# Nanobody mutations at the surface of a bacterial 8-oxo-dGTP diphosphatase

The nanobody covered a glutamate-rich patch on a bacterial 8-oxo-dGTP diphosphatase, made up of one face of a helix, parts of two strands and the neighbouring loops. All structures and outcomes described here came from prediction, and none was measured.

Target sequence: MPFDVSIAMLGRHGRWLLQLRDDIDGIAAPGCWGLFGGHLESGETAEQALQRELIEEIGWCPANVRLWIRHSTAERTAHVFLGELQRDLHLLELNEGQDMVLASAAELRTGQILSPRLNELRPLAPTLKLLTGRLQDIQSD

Starting nanobody: QVQLVESGGGLVQAEGSLRLSCLVSGDVIGIIWLGWYRQAPGKQREFVARINHKGITIYADSVRGRFTISKDNSKKTLYLQMGSLQPEDTAVYYCRLKKDYSYWGQGTQVTVSS

Predicted starting complex, target first:
């Protein structure tokens, strides 16, 4: 079934909030680092879906986001929003996924990020790997 | 391809108890979590409780300590045991399942009289 997803690049001081995806069969990029977000539900705009997913997944949503990149494959379209992480990491609730971290562009470019909770290096999901190559574009806003 | 059918709603006196059930049928591979939401007339649908694939539970503050979510994988059934019910708990209760998409049941009415 064709579908849209909304995902958030939430940044603070040059570091980006990542979600370590659950490591289960039947989901995309299991056990890899990705971004918080999820599928649009019927009748939602991409921004409405992002707001709902962020509240569900971390208990907080930035006041403002802007669409940065729309990335399409044969199976899905990802609506990638930029926002500022205006809340300390320890105040976020990890309600979905195995871990979350703030990672610098340099850490992202290595292609693997340590999960402190699991004490394991985990790779980037394909979409996050692609977005990593676009990070310099954000500074010219 | 996934269907959710709620049951167990009804009319109950304040301080009473009720147990909701949600039967899940269809393709259950890749479930991230199962949960309950509710919607009172004129209000937005709100989160009540959920349980993930590892059995970890999360509750809304308004129901913590009064409601218990559980599942029985062999019966493909999600439960919500509701205790110490108050008139504010009156709502249509919905089962929700998240995998690739979120799937919703049709809802079951819970009415708590004072």
């Amino acid at each position: 079934m064709p579908f849209d997803v909304s995902i958030a690049m939430l940044g603070r001081h040059g570091r980006w909030l990542l979600q370590l995806r659950d490591d289960i069969d039947g989901i995309a990029a299991p056990g890899c680092w990705g971004l918080f977000g999820g599928h649009l539900e019927s009748g939602e705009t991409a921004e409405q879906a992002l707001q709902r997913e962020l509240i569900e997944e971390i208990g907080w949503c930035p006041a403002n986001v802007r669409l940065w990149i729309r990335h399409s494959t044969a199976e899905r379209t990802a609506h990638v929003f930029l926002g500022e992480l205006q809340r300390d990491l320890h105040l976020l609730e990890l309600n979905e996924g195995q871990d979350m971290v703030l990672a610098s562009a340099a850490e992202l470019r290595t292609g693997q990020i340590l999960s402190p909770r699991l004490n394991e290096l985990r790779p980037l999901a394909p979409t996050l790997k692609l977005l990593t190559g676009r990070l310099q574009d954000i500074q010219s806003d | 391809q996934v269907q959710l059918v709620e049951s167990g709603g009804g009319l109950v006196q304040a301080e009473g108890s009720l147990r909701l059930s949600c039967l899940v049928s269809g393709d259950v591979i890749g479930i991230i979590w199962l949960g309950w939401y509710r919607q009172a007339p004129g209000k937005q649908r709100e989160f009540v409780a959920r349980i993930n694939h590892k059995g970890i539970t999360i509750y809304a503050d308004s129901v913590r300590g009064r409601f218990t979510i559980s599942k029985d994988n062999s019966k493909k059934t999600l439960y919500l045991q509701m205790g110490s019910l108050q008139p504010e708990d009156t709502a249509v209760y919905y089962c929700r399942l998240k995998k690739d998409y979120s799937y919703w049941g049709q809802g079951t009415q819970v009415t708590v009289s004072s």

Residues are numbered sequentially along each chain, without an antibody numbering scheme. Every mutation was in the nanobody, and each candidate was built on and compared with the current lead, initially the starting design.

## D100→N

The CDR3 mutation D100→N was predicted to weaken binding. Both residues hydrogen-bonded to target H39 through their own backbone, so the contacts did not explain the cost of replacing the carboxylate with an amide.

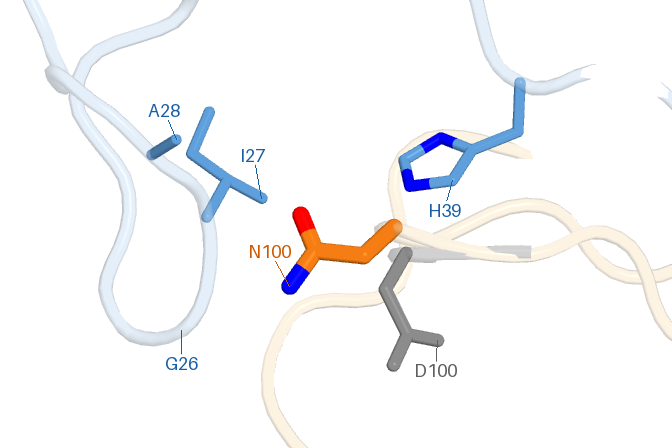
D100→N near target G26, I27, A28 and H39, with the old side chain gray, the new one orange and target residues blue. The close-ups each come from a single predicted structure, whose polar contacts are dashed; the discussion ignores those that don't recur across predictions.

## I32→K/R96→W/S102→N

With I32→K/R96→W/S102→N, the candidate ranked far worse and could not be placed reliably on the target. In CDR1, I32 had rested against target I27 and E96. In CDR3, R96 had formed salt bridges with target E41 and E56, while S102 only grazed E41. Losing the salt bridges was a plausible cause, though the three effects could not be separated.

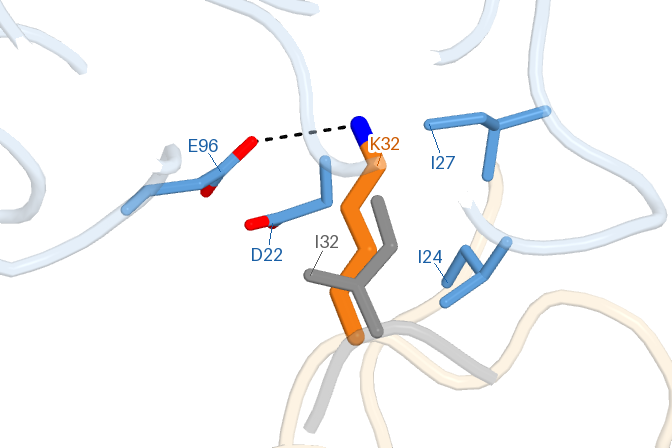
I32→K near target D22, I24, I27 and E96.

## R96→Y

R96→Y alone came out far behind in the prediction, with no dependable binding pose. Tyrosine cannot supply the positive charge that had paired with target E41 and E56. That pairing apparently outweighed any repulsion between the arginine and nearby target R52.

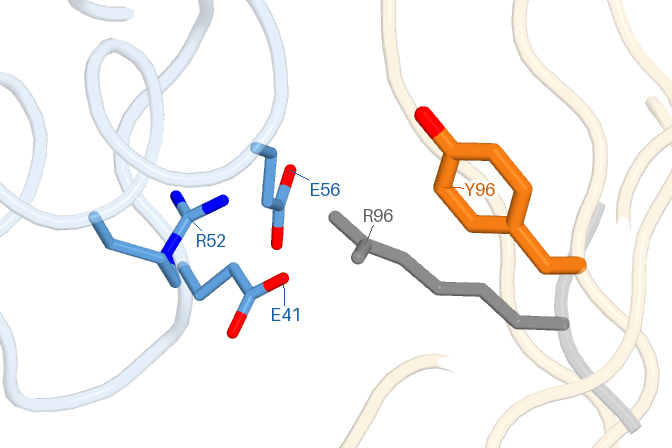
R96→Y near target E41, R52 and E56.

## I31→L

Computed binding fell sharply with I31→L in CDR1, and the pose became uncertain. I31 had only brushed target I24, too little contact to explain the result. Its β-branched shape may have helped to support the loop.

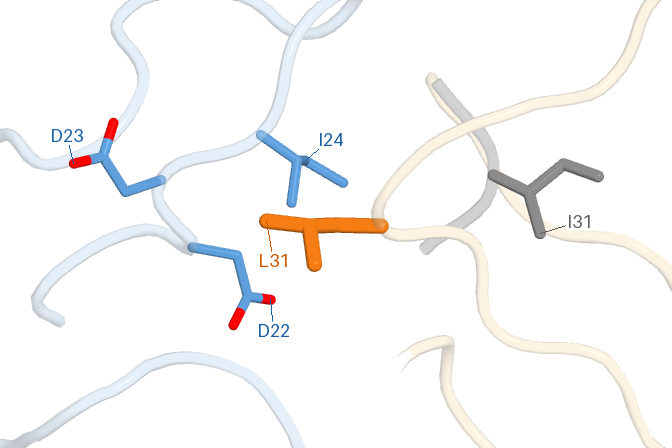
I31→L, overlaid on the earlier pose, near target D22, D23 and I24.

## Y101→P

Y101→P in CDR3 ranked far worse and left the complex poorly defined. The tyrosine had lain against target F3 and H39. Proline offers less reach and restricts the backbone, which may have disturbed the hydrogen bond made by adjacent nanobody residue D100.

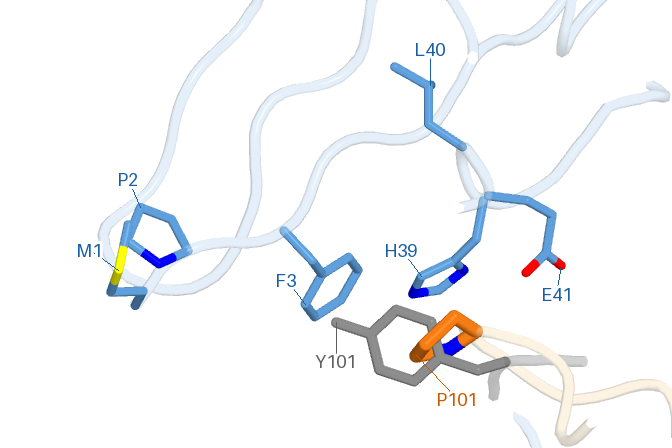
Y101→P near target F3, H39, L40 and E41.

## G30→V/D100→G/S102→N

Predicted affinity was much lower for G30→V/D100→G/S102→N, which had no reliable pose. G30 in CDR1 had skimmed the target loop from I24 to I27, D100 had bonded to target H39, and S102 had lightly touched target E41. Valine might have crowded the target loop, or glycine loosened CDR3, but neither effect was isolated.

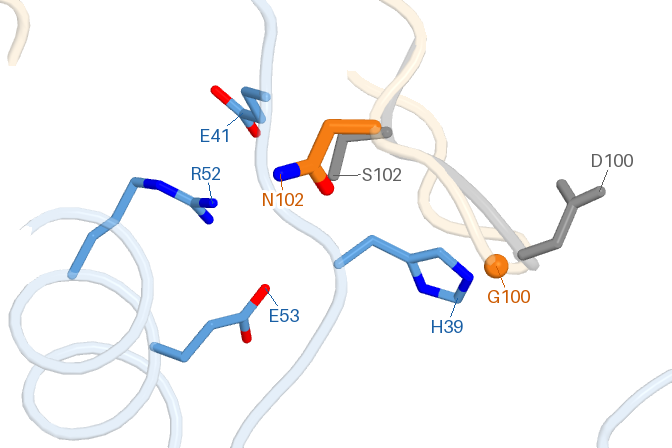
D100→G and S102→N, overlaid on the earlier pose, near target H39, E41, R52 and E53.

## I32→Y

I32→Y was predicted to weaken binding greatly, and no convincing pose emerged. The space that isoleucine occupied against target I27 and E96 was probably ill suited to a bulky aromatic ring.

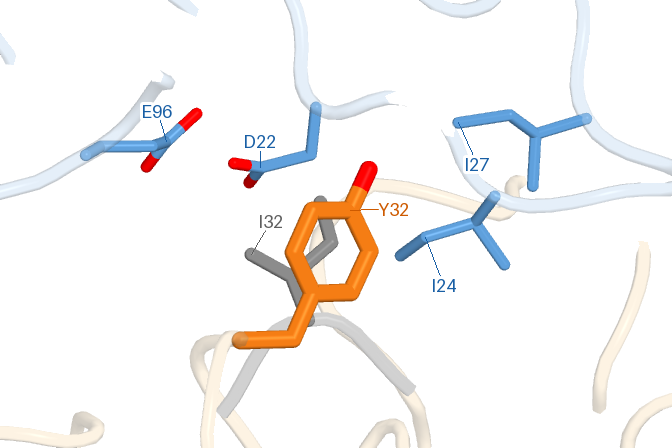
I32→Y near target D22, I24, I27 and E96.

## R50→S/H53→M/I58→N

The CDR2 combination R50→S/H53→M/I58→N fell far behind in the prediction and lacked a trustworthy pose. R50 had hydrogen-bonded to the backbone of target E56 and N95. H53 had hydrogen-bonded to target D22 and nestled against D22 and I24, while I58 leaned on target N95. Serine's short reach and methionine's nonpolar side chain probably sacrificed those bonds, although no single mutation could be blamed.

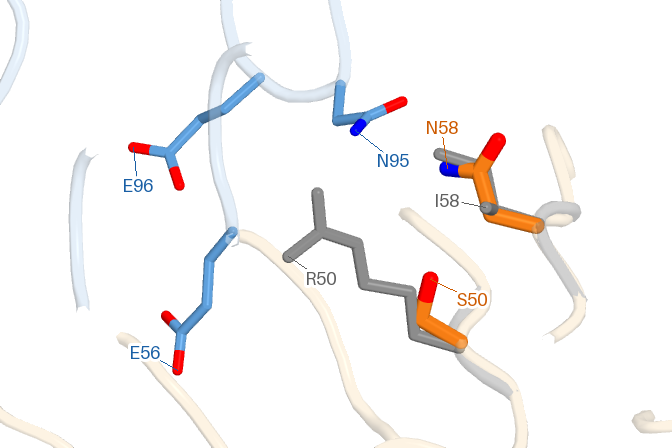
I58→N and R50→S, overlaid on the earlier pose, near target E56, N95 and E96.

## I58→M

I58→M left computed binding essentially unchanged. Methionine lay against target N95 as isoleucine had, suggesting that this contact did not require a precise shape. The starting design remained the current lead.

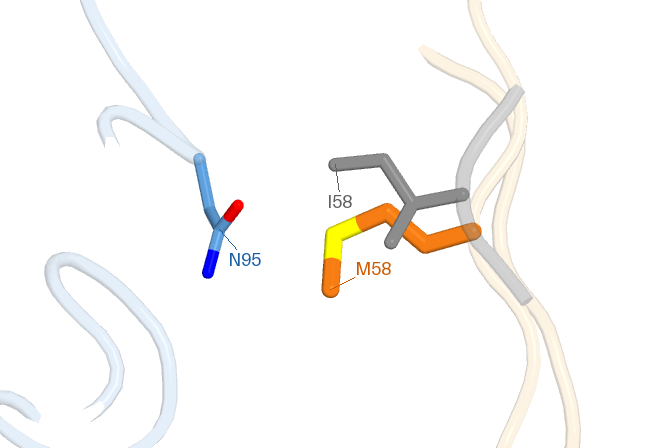
I58→M beside target N95.

## Y101→R

Y101→R came out ahead in the prediction and became the current lead. Arginine kept the contact with target H39 but gave up that with F3, so an aromatic ring was evidently dispensable. Its positive charge may have suited the acidic surface, although it formed no salt bridge.

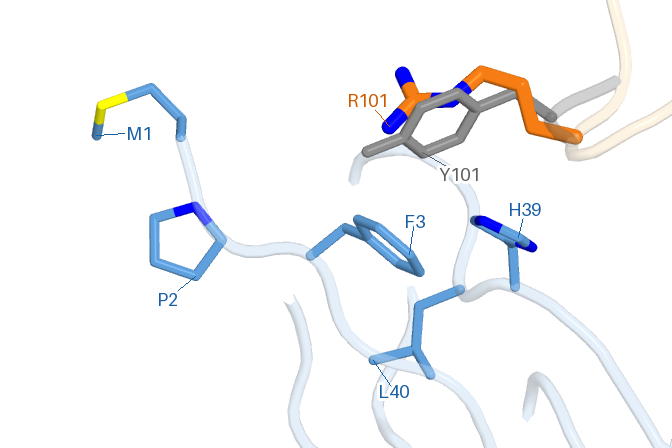
Y101→R near target P2, F3, H39 and L40.

## V28→I/S102→A

Predicted affinity was higher with V28→I/S102→A, and both mutations were carried forward. Neither valine nor isoleucine at CDR1 position 28 made steady contact, and alanine grazed target E41 just as serine had. Elsewhere, nanobody W33 settled against target E96 and framework W104 gained a hydrogen bond to target E41. The benefit therefore seemed indirect and could not be assigned to either mutation.

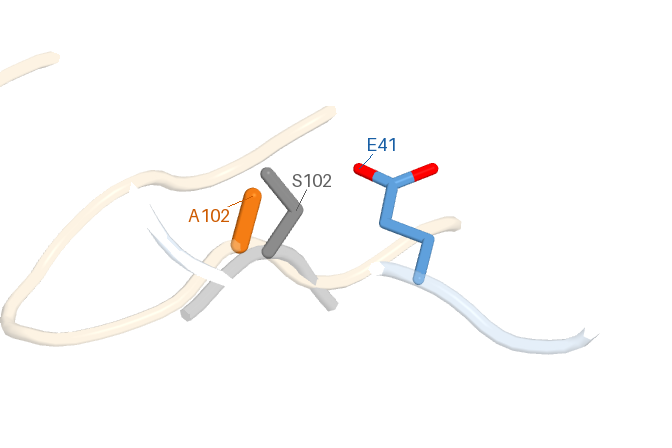
S102→A beside target E41.

## K54→R/D100→N

K54→R/D100→N ranked about level with the current lead and was not retained. Neither basic residue at CDR2 position 54 engaged the target consistently. N100 kept the bond to target H39, added hydrogen bonds to the backbone of target G26 and A28, and met I27, all without a net predicted gain.

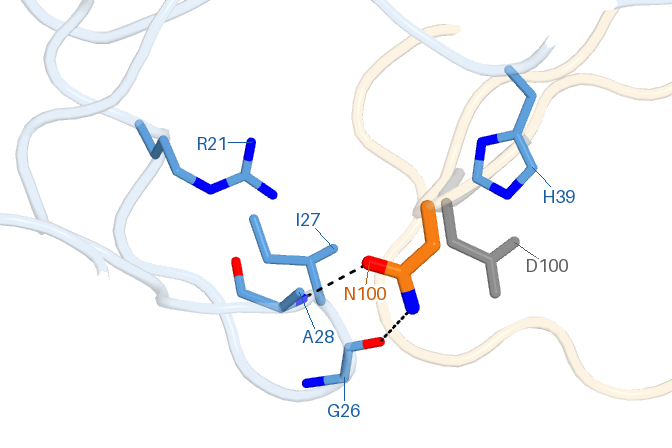
D100→N near target R21, G26, I27, A28 and H39.

## D100→N in the updated lead

On its own in this background, D100→N made no appreciable difference to predicted affinity and was set aside. Asparagine preserved the bond to target H39, contacted I27 and hydrogen-bonded to the A28 backbone, which its amide can do as a donor. Its earlier penalty had disappeared, suggesting that the effect depended on the surrounding sequence.

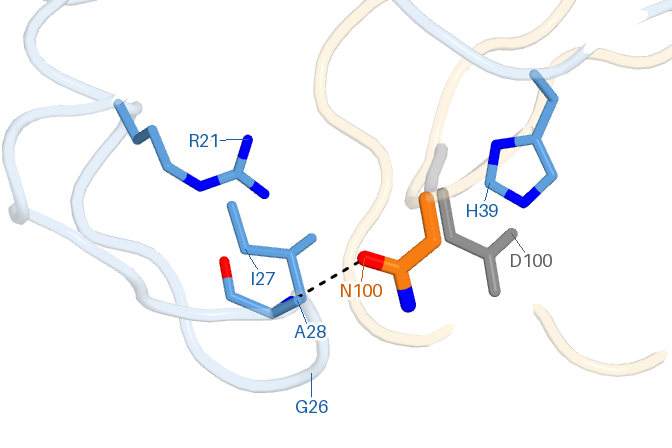
D100→N with target R21, G26, I27, A28 and H39.

## I58→M/R101→P/A102→S

Computed binding dropped steeply with I58→M/R101→P/A102→S. M58 still lay against target N95, but P101 retained only a faint contact with target H39, and S102 brushed H39 instead of E41. Nanobody D100 lost its backbone bond to H39, while nanobody I29 gained contact with target D25. Given the earlier single mutations, distortion of CDR3 by proline was the likeliest explanation.

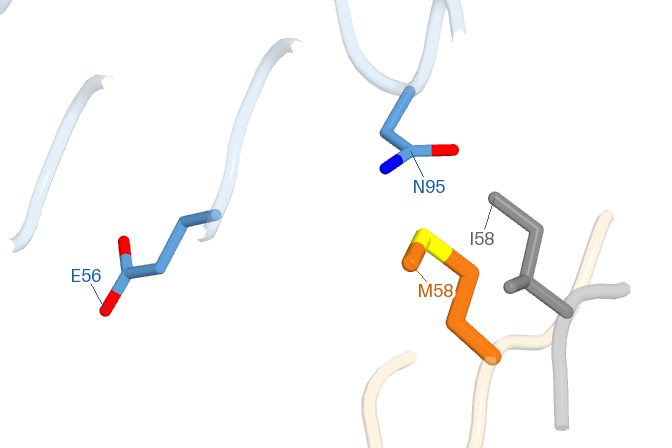
I58→M near target E56 and N95.

## I29→S/I58→N/D100→N

I29→S/I58→N/D100→N was predicted to strengthen binding and became the current lead. S29 in CDR1 gave up isoleucine's light contacts with target D25 and G26. N58 only skimmed target N95, against which nanobody R50 now rested. N100 bonded to the backbone of target G26 and A28, contacted I27 and kept its bond to H39. Because D100→N alone had been neutral, the gain probably required at least one of its partners.

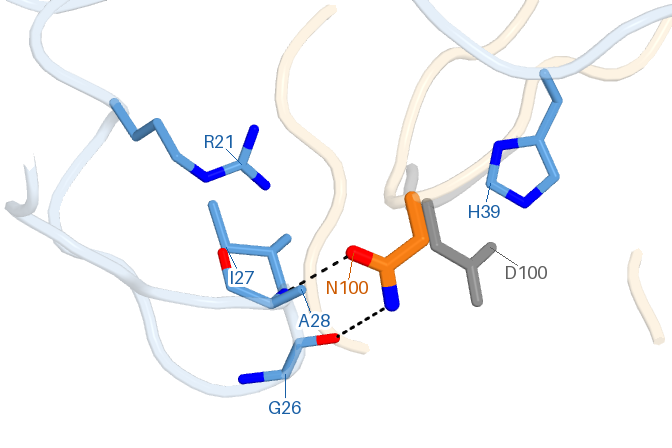
D100→N beside target R21, G26, I27, A28 and H39.

## N58→D/R96→F

N58→D/R96→F ranked far worse, with no credible pose. Aspartate placed a negative charge where asparagine had grazed target N95, and phenylalanine removed the charge that paired with target E41 and E56. The latter resembled R96→Y and may have been enough to cause the decline.

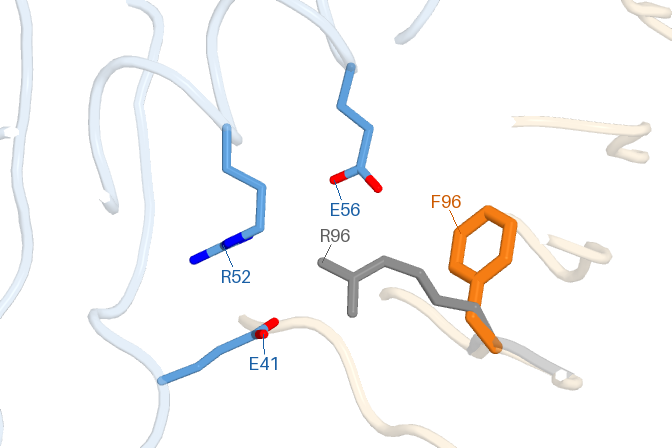
R96→F, overlaid on the earlier pose, near target E41, R52 and E56.

## W33→F

Predicted affinity was lower with W33→F in CDR1. Tryptophan had lain against target E56 and E96 and hydrogen-bonded to E96. Phenylalanine, smaller and lacking the indole NH, kept only the E56 contact. A new salt bridge from nanobody K98 to target E56 apparently did not compensate.

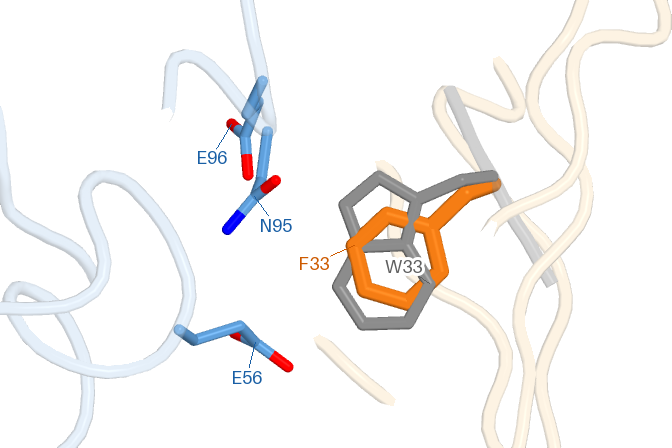
W33→F near target E56, N95 and E96.

## I32→V

I32→V came out roughly even in the prediction and was not adopted. The shorter side chain stayed against target E96 but no longer reached I27. Together with I32→Y, this suggested that the site tolerated trimming more readily than added bulk.

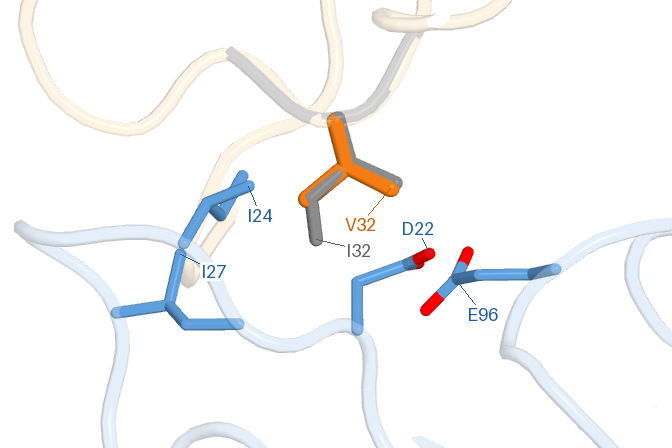
I32→V near target D22, I24, I27 and E96.

## The final design

The best design carried V28→I/I29→S/I58→N/D100→N/Y101→R/S102→A. It ranked far better than the start, and its interface was predicted with confidence.

Final nanobody: QVQLVESGGGLVQAEGSLRLSCLVSGDISGIIWLGWYRQAPGKQREFVARINHKGITNYADSVRGRFTISKDNSKKTLYLQMGSLQPEDTAVYYCRLKKNRAYWGQGTQVTVSS

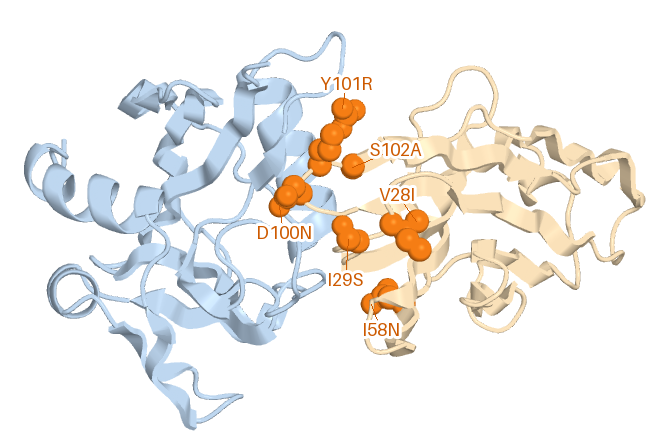
The final complex, with the target pale blue, the nanobody pale orange and side chains that differ from the start as orange spheres.

## What the predictions favor

The predictions favored positive side chains facing the target's glutamates. Nanobody R96 paired with target E41 and E56, and nanobody K98, which was never mutated, with target E53, E57 and E96. Hydrogen-bonding aromatics surrounded these pairs: W33 bonded to target E96, and framework Y37 and W104 to target E56 and E41, respectively. In CDR2, R50 reached the target E56 backbone and H53 bonded to target D22, though neither was tested alone.

The preferred residues elsewhere in the nanobody were isoleucine at 31, a compact aliphatic side chain at 32, and arginine at 101 against target H39. Asparagine at 100 engaged the target G26–A28 loop, but its value depended on context. Position 58 was comparatively tolerant.

The predictions argued against aromatics at 96, tyrosine at 32, leucine at 31, phenylalanine at 33 and proline at 101. They also showed that extra contacts did not always raise computed affinity.